The starting design is a nanobody (VHH) of 124 residues, modelled against antibiotic biosynthesis monooxygenase from Epsilonproteobacteria. All structures and binding changes described here are computed, and none is measured.

Target sequence: MVTVFTKFPVKPEFKEEYTAHLKEAVKKHNIEDQAGCTAMNLLAPQSNPMTGENNTFIIETVWENMKSFMAYTQSDAFKKSHENMPPMEWFAGRPSVEVYETID

Starting nanobody: QVQLVESGGGLVQAGGSLRLSCAASRYVRNVIFNAWFRRAPGKEREFVAAIFANNGATYYADSVKGRFTISRDHAKNTVSLQMNSLRPEDTAVYYCAIGLWLFSDGSFSFIEYWGQGTRVTVSA

Structure prediction before any mutation:
Amino acid sequence: MVTVFTKFPVKPEFKEEYTAHLKEAVKKHNIEDQAGCTAMNLLAPQSNPMTGENNTFIIETVWENMKSFMAYTQSDAFKKSHENMPPMEWFAGRPSVEVYETID
Amino acid sequence: QVQLVESGGGLVQAGGSLRLSCAASRYVRNVIFNAWFRRAPGKEREFVAAIFANNGATYYADSVKGRFTISRDHAKNTVSLQMNSLRPEDTAVYYCAIGLWLFSDGSFSFIEYWGQGTRVTVSA
């Protein structure tokens, strides 16, 4: 299994707006229904003394394999979910993607 | 616009090796991954290998794991696929692809650039 973290650094003043955006995007696009997707979570950042300041939202998706994730990135569902991205001014930095394999 | 050009395809006997290269027409910023896909005659395009820009992690289709190696050459701005122990079922047109974030119209978009493909034929 492959876990994909898509990371969005969001300016603190737009955290509520971005949270609302993510909730609407999930309702509209139903990413969990994609072939080979086994889980999806929307993660809001938490700042605390142990971990320091954190302004990064994460969309976590879990896939049976990399083939399934790569097929999703080419799908119409993926393209539609990226047509109405929030304004660039909401973001504190560039989005990034991190990928992990499950250790069995 | 970015153009990707694959090279290194050709005819090879089973058990042989080929090295494919993918060159971009200009530097590409904000790359998420480089990948190779292939399309065999009468079949749909399938994932072969990927390398992720953030940490250099590599991923392979089960059918090629242990035989194929994807790599990135920063000096030449190229991505390569070393194909060893080739089999007749590896016969396909091989495509390179780049997935990236494009920043335009005041927002982010995910874009994939694709090459035109290079033919690999593996004879028995």
């Amino acid at each position: 299994m492959v876990t994909v973290f898509t990371k969005f650094p969001v300016k603190p003043e737009f955290k509520e707006e971005y949270t609302a955006h993510l909730k609407e995007a999930v309702k509209k696009h139903n990413i969990e229904d994609q072939a080979g997707c086994t889980a999806m979570n929307l993660l809001a950042p938490q700042s605390n003394p142990m971990t320091g300041e954190n302004n990064t939202f994460i969309i976590e998706t879990v896939w049976e394999n990399m083939k399934s994730f790569m097929a999703y990135t080419q799908s119409d569902a993926f393209k539609k979910s990226h047509e109405n991205m929030p304004p660039m001014e909401w973001f504190a930095g560039r989005p990034s993607v991190e990928v992990y394999e499950t250790i069995d | 616009q970015v153009q990707l050009v694959e090279s290194g395809g050709g005819l090879v006997q089973a058990g042989g090796s080929l090295r494919l290269s993918c060159a971009a027409s200009r530097y590409v910023r904000n790359v998420i991954f480089n990948a190779w896909f292939r399309r065999a005659p009468g079949k749909e395009r399938e994932f072969v290998a990927a390398i992720f820009a953030n940490n250099g992690a590599t991923y392979y289709a089960d059918s090629v794991k242990g035989r194929f190696t994807i790599s990135r050459d920063h000096a030449k701005n190229t991505v390569s696929l070393q194909m060893n122990s080739l089999r007749p079922e590896d016969t396909a047109v091989y495509y390179c692809a780049i997935g990236l974030w494009l920043f335009s119209d005041g927002s982010f978009s995910f874009i994939e650039y694709w090459g035109q493909g290079t033919r690999v034929t593996v004879s028995a």

Residues are numbered sequentially along each chain, without an antibody numbering scheme.

The nanobody meets the target with all three CDR loops and part of its framework. Its F33, F37, F47 and F52 gather around M70 on a target helix. Its I32, N54 and Y59 lie along the target strand that runs through V97 and V99, while its N30 hydrogen-bonds to target R94. CDR3 spreads across the target's M88, F91, R94 and P95 and reaches the helical F78.

Each variant is built from the best design so far, called the reference, and is compared with it. The starting design is the first reference.

## Variant 1: F33N

The F33N form of the binder is predicted to grip the target far less tightly. In the reference, F33 of CDR1 rests against target M70. Asparagine only grazes that methionine, and binder F52 loses its own contact with it. The flexible, nonpolar side chain of methionine fits well against aromatic rings, so a small polar replacement probably loosens the cluster around it. F33 stays.

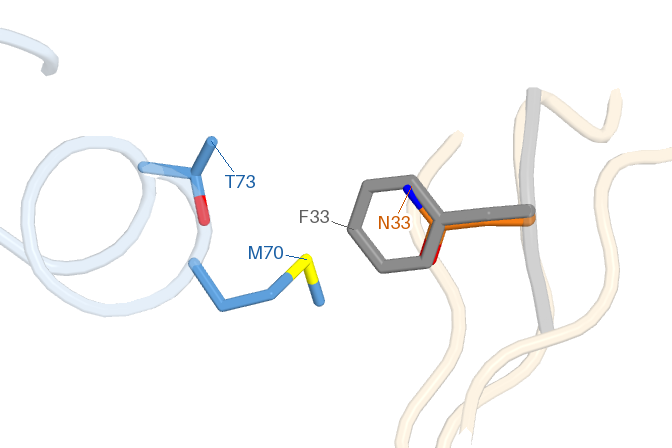
F33N near target M70 and T73, with the old side chain in gray, the new one in orange and target residues in blue. Here and below, any dashes link polar atoms that lie close in one sampled model; only those that persist from model to model count as bonds in the text.

## Variant 2: S107R

With S107R, the binder is computed to bind more strongly than the reference. The short serine in CDR3 only brushes target M85, P86 and M88, whereas arginine forms a hydrogen bond to the backbone of M85. The longer reach to this target loop plausibly explains the gain, which comes even though binder F103 loses contact with target P95. S107R is carried forward.

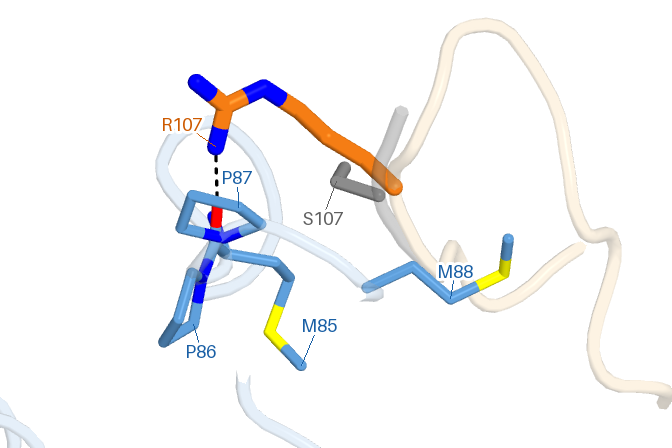
S107R beside target M85, P86, P87 and M88.

## Variant 3: Y59I and R107V

As far as predicted binding goes, Y59I together with R107V is highly detrimental. In the reference, Y59 of CDR2 lies against target M66, V99 and E101 and hydrogen-bonds to the V99 backbone, while binder R107 bonds to the backbone of target M85. Neither new side chain can form a hydrogen bond. However, the variant cannot be placed reliably on the target, so there are no new contacts to inspect, and the loss cannot be assigned to either replacement. Both are dropped.

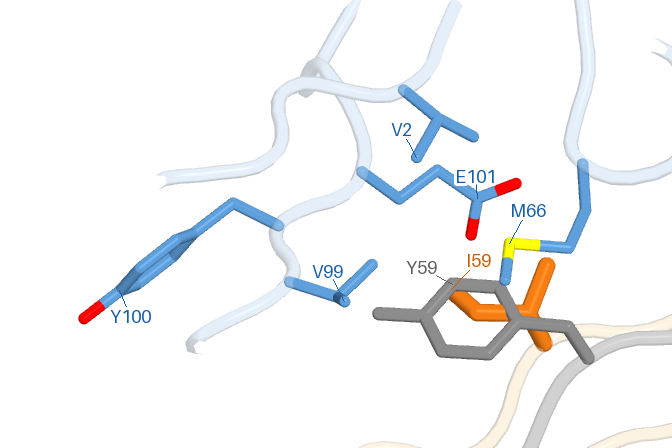
Y59I with target V2, M66, V99, Y100 and E101.

## Variant 4: F110S

The F110S form is expected to hold the target much less tightly. F110 in CDR3 sits against target F78. Serine keeps that contact and adds a hydrogen bond to target H82, while binder W101 gains contact with target T6 and a hydrogen bond to the backbone of target P95.

These contacts do not explain the loss. One possibility is that a hydroxyl group pays too much for leaving water to sit beside an aromatic ring. The reference is unchanged.

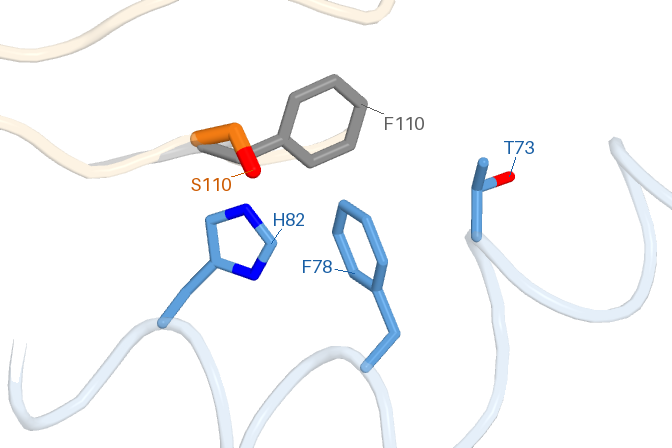
F110S near target T73, F78 and H82.

## Variant 5: F110P

Carrying F110P, the binder is predicted to bind more strongly than the reference. Where phenylalanine meets target F78, proline fits against both F78 and H82. Elsewhere, binder F52 picks up target F69 and V97, and binder W101 picks up target T6.

Serine reaches the same two target residues and fares poorly, which suggests that the nature of the contact matters. Proline offers a compact nonpolar ring, and its restricted backbone may also steady CDR3. F110P joins S107R in the reference.

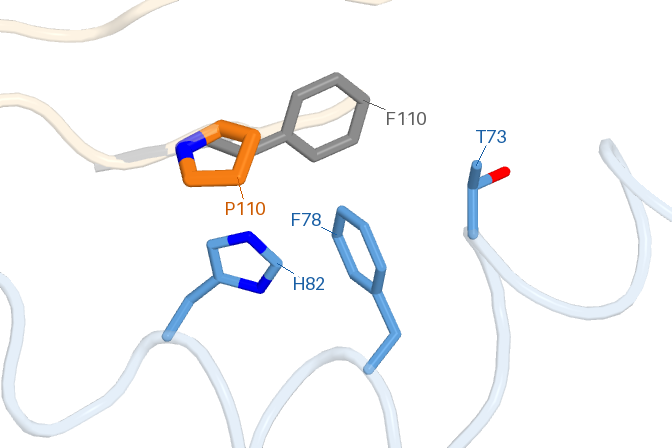
F110P near target T73, F78 and H82.

## Variant 6: I32L

For modelled binding, I32L is strongly detrimental. I32 in CDR1 touches V97 on the target strand, but with leucine no dependable arrangement of the complex emerges. The two side chains have the same size and differ in where they branch. Isoleucine's branch next to the backbone may support the loop's shape or its fit against target V97, though there are no new contacts to confirm this. I32 is retained.

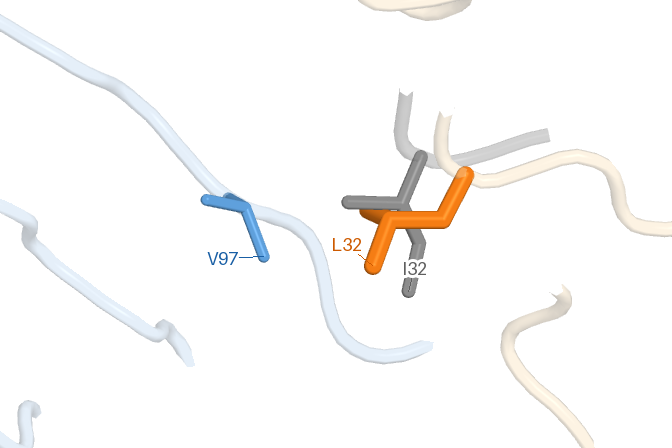
I32L beside target V97.

## Variant 7: F33M

The F33M form has a far weaker predicted grip on the target. Like phenylalanine, methionine contacts target M70, but binder F52 comes away from target F69 and M70. Binder R29 also stops crowding the like-charged target R94, which ought to help but does not rescue the variant.

Both F33N and F33M separate binder F52 from target M70. This suggests that hydrophobicity alone is insufficient at position 33, and that the rigid ring helps organize its neighbours. F33 stays.

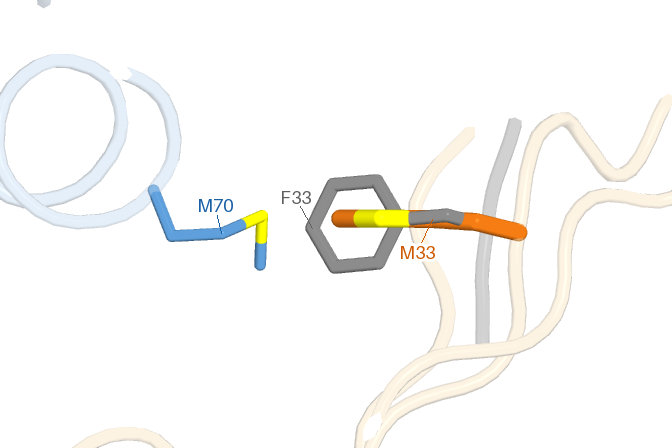
F33M beside target M70.

## Variant 8: F33Y and R107P

With F33Y and R107P, the binder is computed to bind far more weakly than the reference. Tyrosine preserves the contact with target M70. Proline lies against target M85 and P86 but gives up arginine's hydrogen bond to the M85 backbone. Nearby, target M88 loses both its contact with binder F103 and its backbone hydrogen bond with binder G106.

The visible damage is in CDR3, where proline may distort the backbone, but the added hydroxyl at position 33 could also contribute. Neither replacement is kept.

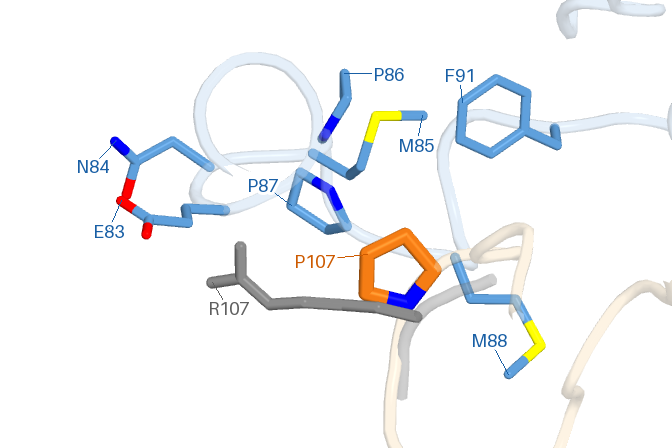
R107P with the target stretch from E83 to M88, and target F91.

## Variant 9: F103V and S109L

In terms of predicted binding, the pair F103V and S109L is beneficial. Valine maintains phenylalanine's contact with target M88 using a smaller side chain. Binder S109 hardly reaches target H82, whereas leucine settles against target M85. Binder R107 now also leans on M85, and binder F108 gains target G93.

Better nonpolar cover for target M85 is a plausible reason, although the effects of these two CDR3 replacements cannot be separated. Both enter the reference.

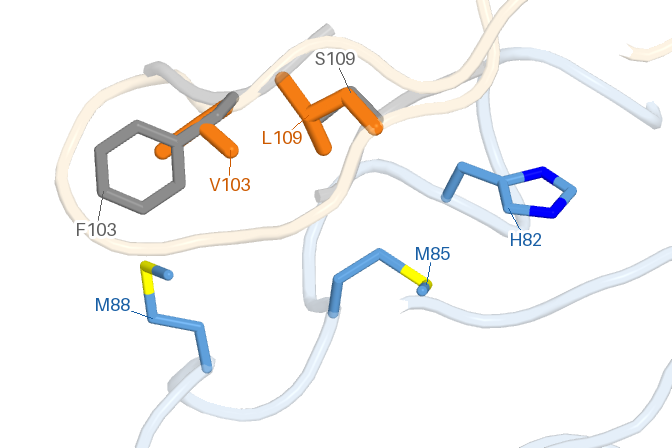
F103V and S109L with target H82, M85 and M88.

## Variant 10: Y59V

The Y59V form is predicted to grip the target about as tightly as the reference. Tyrosine here contacts target V2, M66, V99 and E101 and bonds to the V99 backbone. Valine keeps only M66 and E101, while binder F37 loses target Q74 and binder F52 loses target M70.

In return, binder N54 and N55 meet target S96 and E98 respectively, and binder K65 forms a salt bridge with target E101. These gains may offset the losses, and the tyrosine is evidently replaceable in this setting. With no net improvement, Y59 stays.

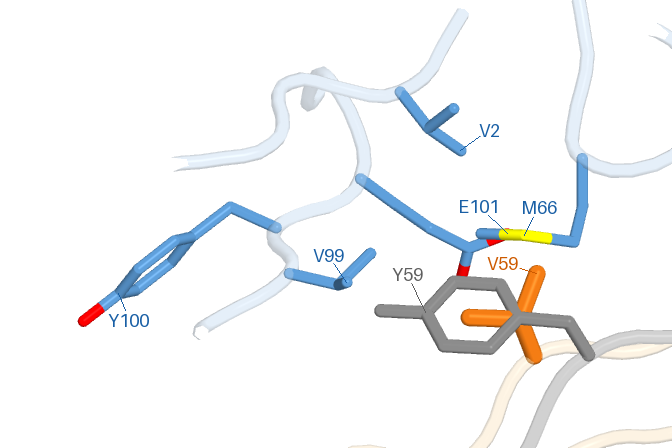
Y59V with target V2, M66, V99, Y100 and E101.

## Variant 11: R107G

With R107G, the binder is expected to bind more weakly than the reference. Arginine rests on target M85 and bonds to its backbone, whereas glycine merely skims target P86, P87 and M88. Binder L109 moves from target M85 to H82, and binder G106 loses its backbone bond with target M88. A new contact between binder W101 and target F8 does not make up the difference. Removing the side chain probably leaves this part of CDR3 more mobile and less well seated. R107 is retained.

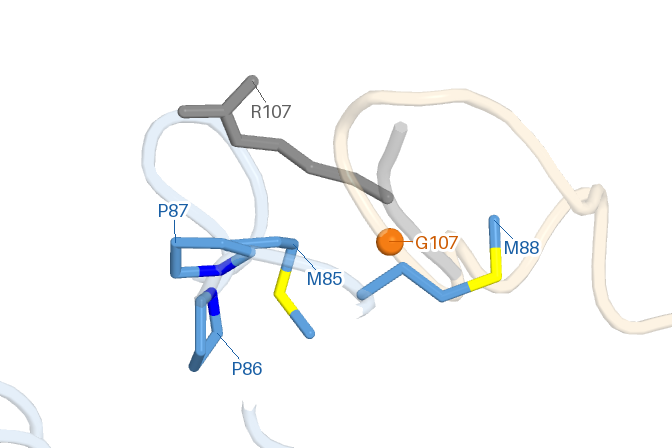
R107G beside target M85, P86, P87 and M88.

## Variant 12: R107E

As far as computed binding goes, R107E is roughly neutral. Glutamate loses the hydrogen bond to the backbone of target M85 but still lies against that residue. Since the charge can be reversed at little cost, the useful feature at position 107 seems to be a side chain long enough to lay its methylene groups against the methionine. The reference keeps R107.

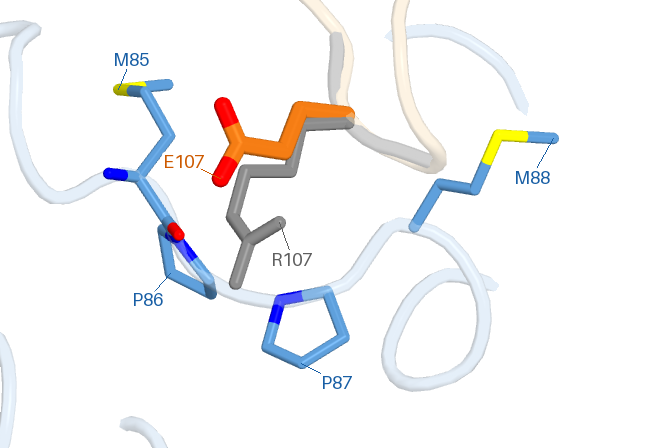
R107E beside target M85, P86, P87 and M88.

## Variant 13: N55I and F108V

The form with N55I and F108V is modelled as gripping far less tightly. N55 in CDR2 makes only glancing contact with target V99, and isoleucine finds no lasting partner. F108 in CDR3 spans target M88, F91, G93, R94 and P95, of which valine retains just P95. Binder N54 also loses contact with target E98.

Uncovering that broad patch is the likelier cause, but a cost from N55I cannot be excluded. Both replacements are discarded.

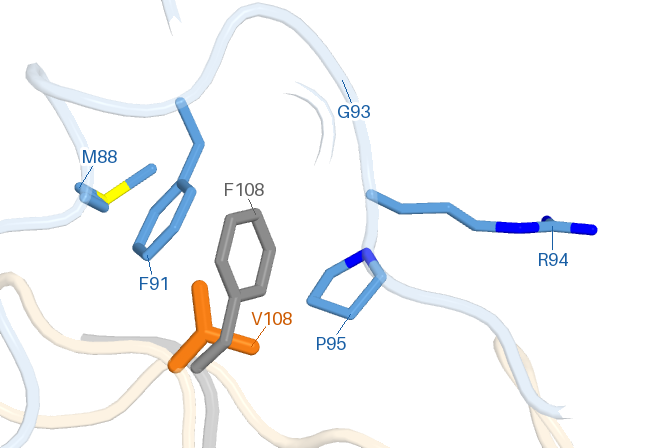
F108V with target M88, F91, G93, R94 and P95.

## Variant 14: G106F

Carrying G106F, the binder is predicted to bind much more weakly than the reference. The backbone of G106 hydrogen-bonds to the backbone of target M88. Phenylalanine loses this bond and lies across target F91, G93, R94 and P95, the surface that binder F108 covers in the reference.

The nanobody shifts on the target. Its F108 picks up target F78 and V97, while its F37, N54 and W101 lose target M70, E98 and T6 respectively. Glycine probably allows a close backbone approach, whereas a bulky ring competes for space already in use. G106 stays.

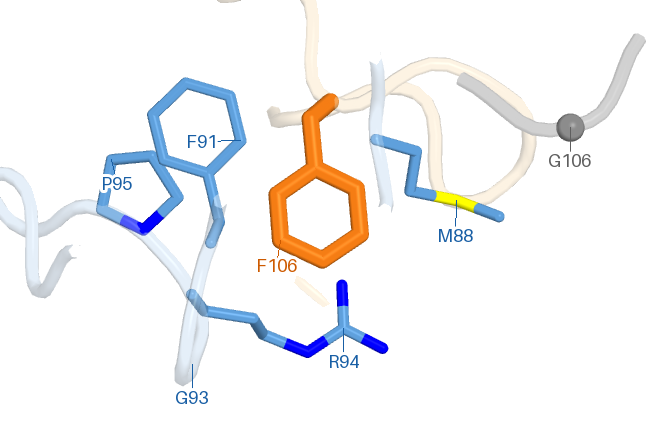
G106F with target M88, F91, G93, R94 and P95, the old binder being overlaid on the new pose.

## Variant 15: F108W

For predicted binding, F108W is beneficial. Tryptophan keeps phenylalanine's contacts with target M88, R94 and P95, but not those with F91 and G93, so the contacts alone do not account for the gain. The larger ring system may fit more closely against the residues it retains, since methionine, arginine and proline all pair well with an aromatic face. F108W is carried forward.

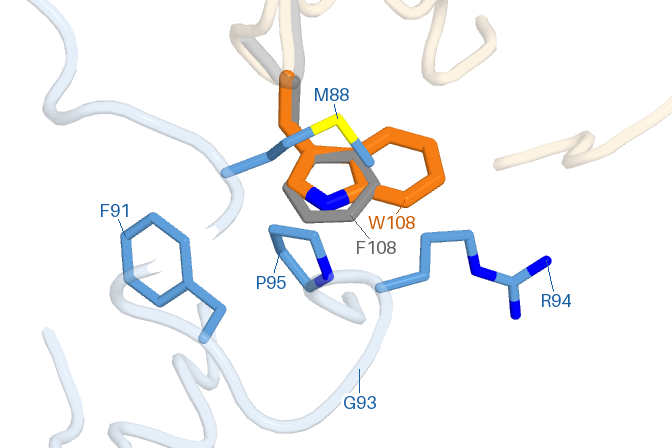
F108W with target M88, F91, G93, R94 and P95.

## Variant 16: N54L

The N54L form is computed to hold the target about as tightly as the reference. Asparagine and leucine both rest against target E98, and in the variant binder N55 gains a hydrogen bond to the backbone of target V99. This CDR2 position appears to accept either a polar or a nonpolar side chain of similar size. N54 is retained.

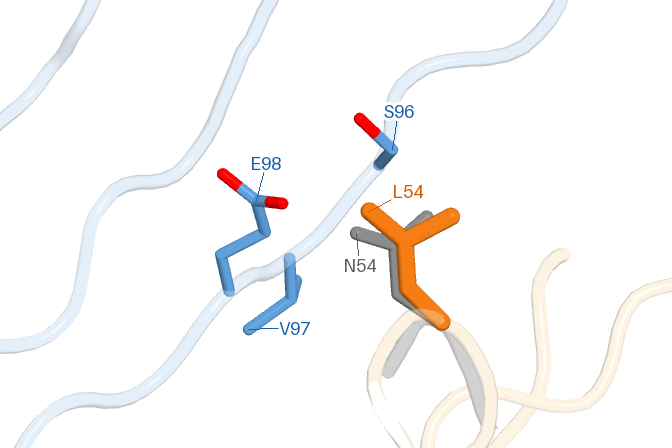
N54L beside target S96, V97 and E98.

## Variant 17: N30G

With N30G, the binder is predicted to bind about as strongly as the reference. N30 in CDR1 lies against target R94 and hydrogen-bonds to it, while glycine scarcely reaches it. Meanwhile, binder W101 gains target F8, and binder W108 gains target F91 and G93. These contacts may compensate, or the hydrogen bond may be worth little because water can serve the same partners. N30 stays.

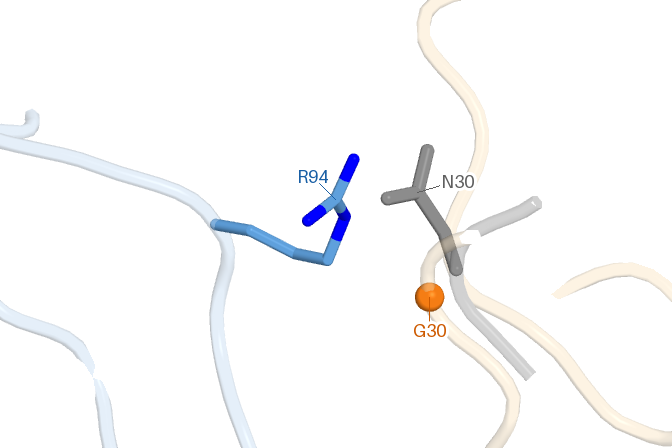
N30G beside target R94.

## The resulting design

The best design overall carries S107R, F110P, F103V, S109L and F108W, all in CDR3. It is predicted to bind far better than the starting nanobody, and its interface is modelled with confidence.

Final nanobody: QVQLVESGGGLVQAGGSLRLSCAASRYVRNVIFNAWFRRAPGKEREFVAAIFANNGATYYADSVKGRFTISRDHAKNTVSLQMNSLRPEDTAVYYCAIGLWLVSDGRWLPIEYWGQGTRVTVSA

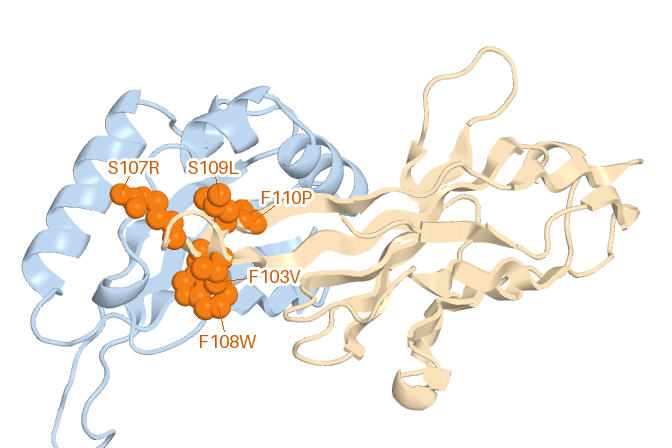
The whole final complex, with the target in pale blue, the binder in pale orange and the side chains that differ from the start as orange spheres.

## What this target wants from a binder

The predictions favor a largely nonpolar interface with two main anchors. One is the aromatic cluster around target M70, made of binder F33, F37, F47 and F52, with I32 nearby against target V97. Shape appears to matter here: phenylalanine is strongly preferred to asparagine or methionine at binder position 33, and isoleucine to leucine at 32.

The other anchor is CDR3, against the target surface from F78 to P95. The predictions favor glycine at binder position 106 for the backbone bond to target M88, and a long side chain of either charge at 107 against target M85. They favor a large aromatic at 108 over target M88, R94 and P95, and proline at 110 against target F78 and H82. Valine at 103 and leucine at 109 are supported as a pair.

Binder positions 30, 54 and 59 are more forgiving, each tolerating the replacement tested there alone. The changes to avoid are small polar residues at 33 or 110, bulk at 106 and removal of the side chain at 107. Shrinking 108 and placing proline or valine at 107 are also suspect, though each appears only alongside another replacement. Across these variants, predicted binding seems to depend more on well-fitted nonpolar surfaces than on side-chain hydrogen bonds.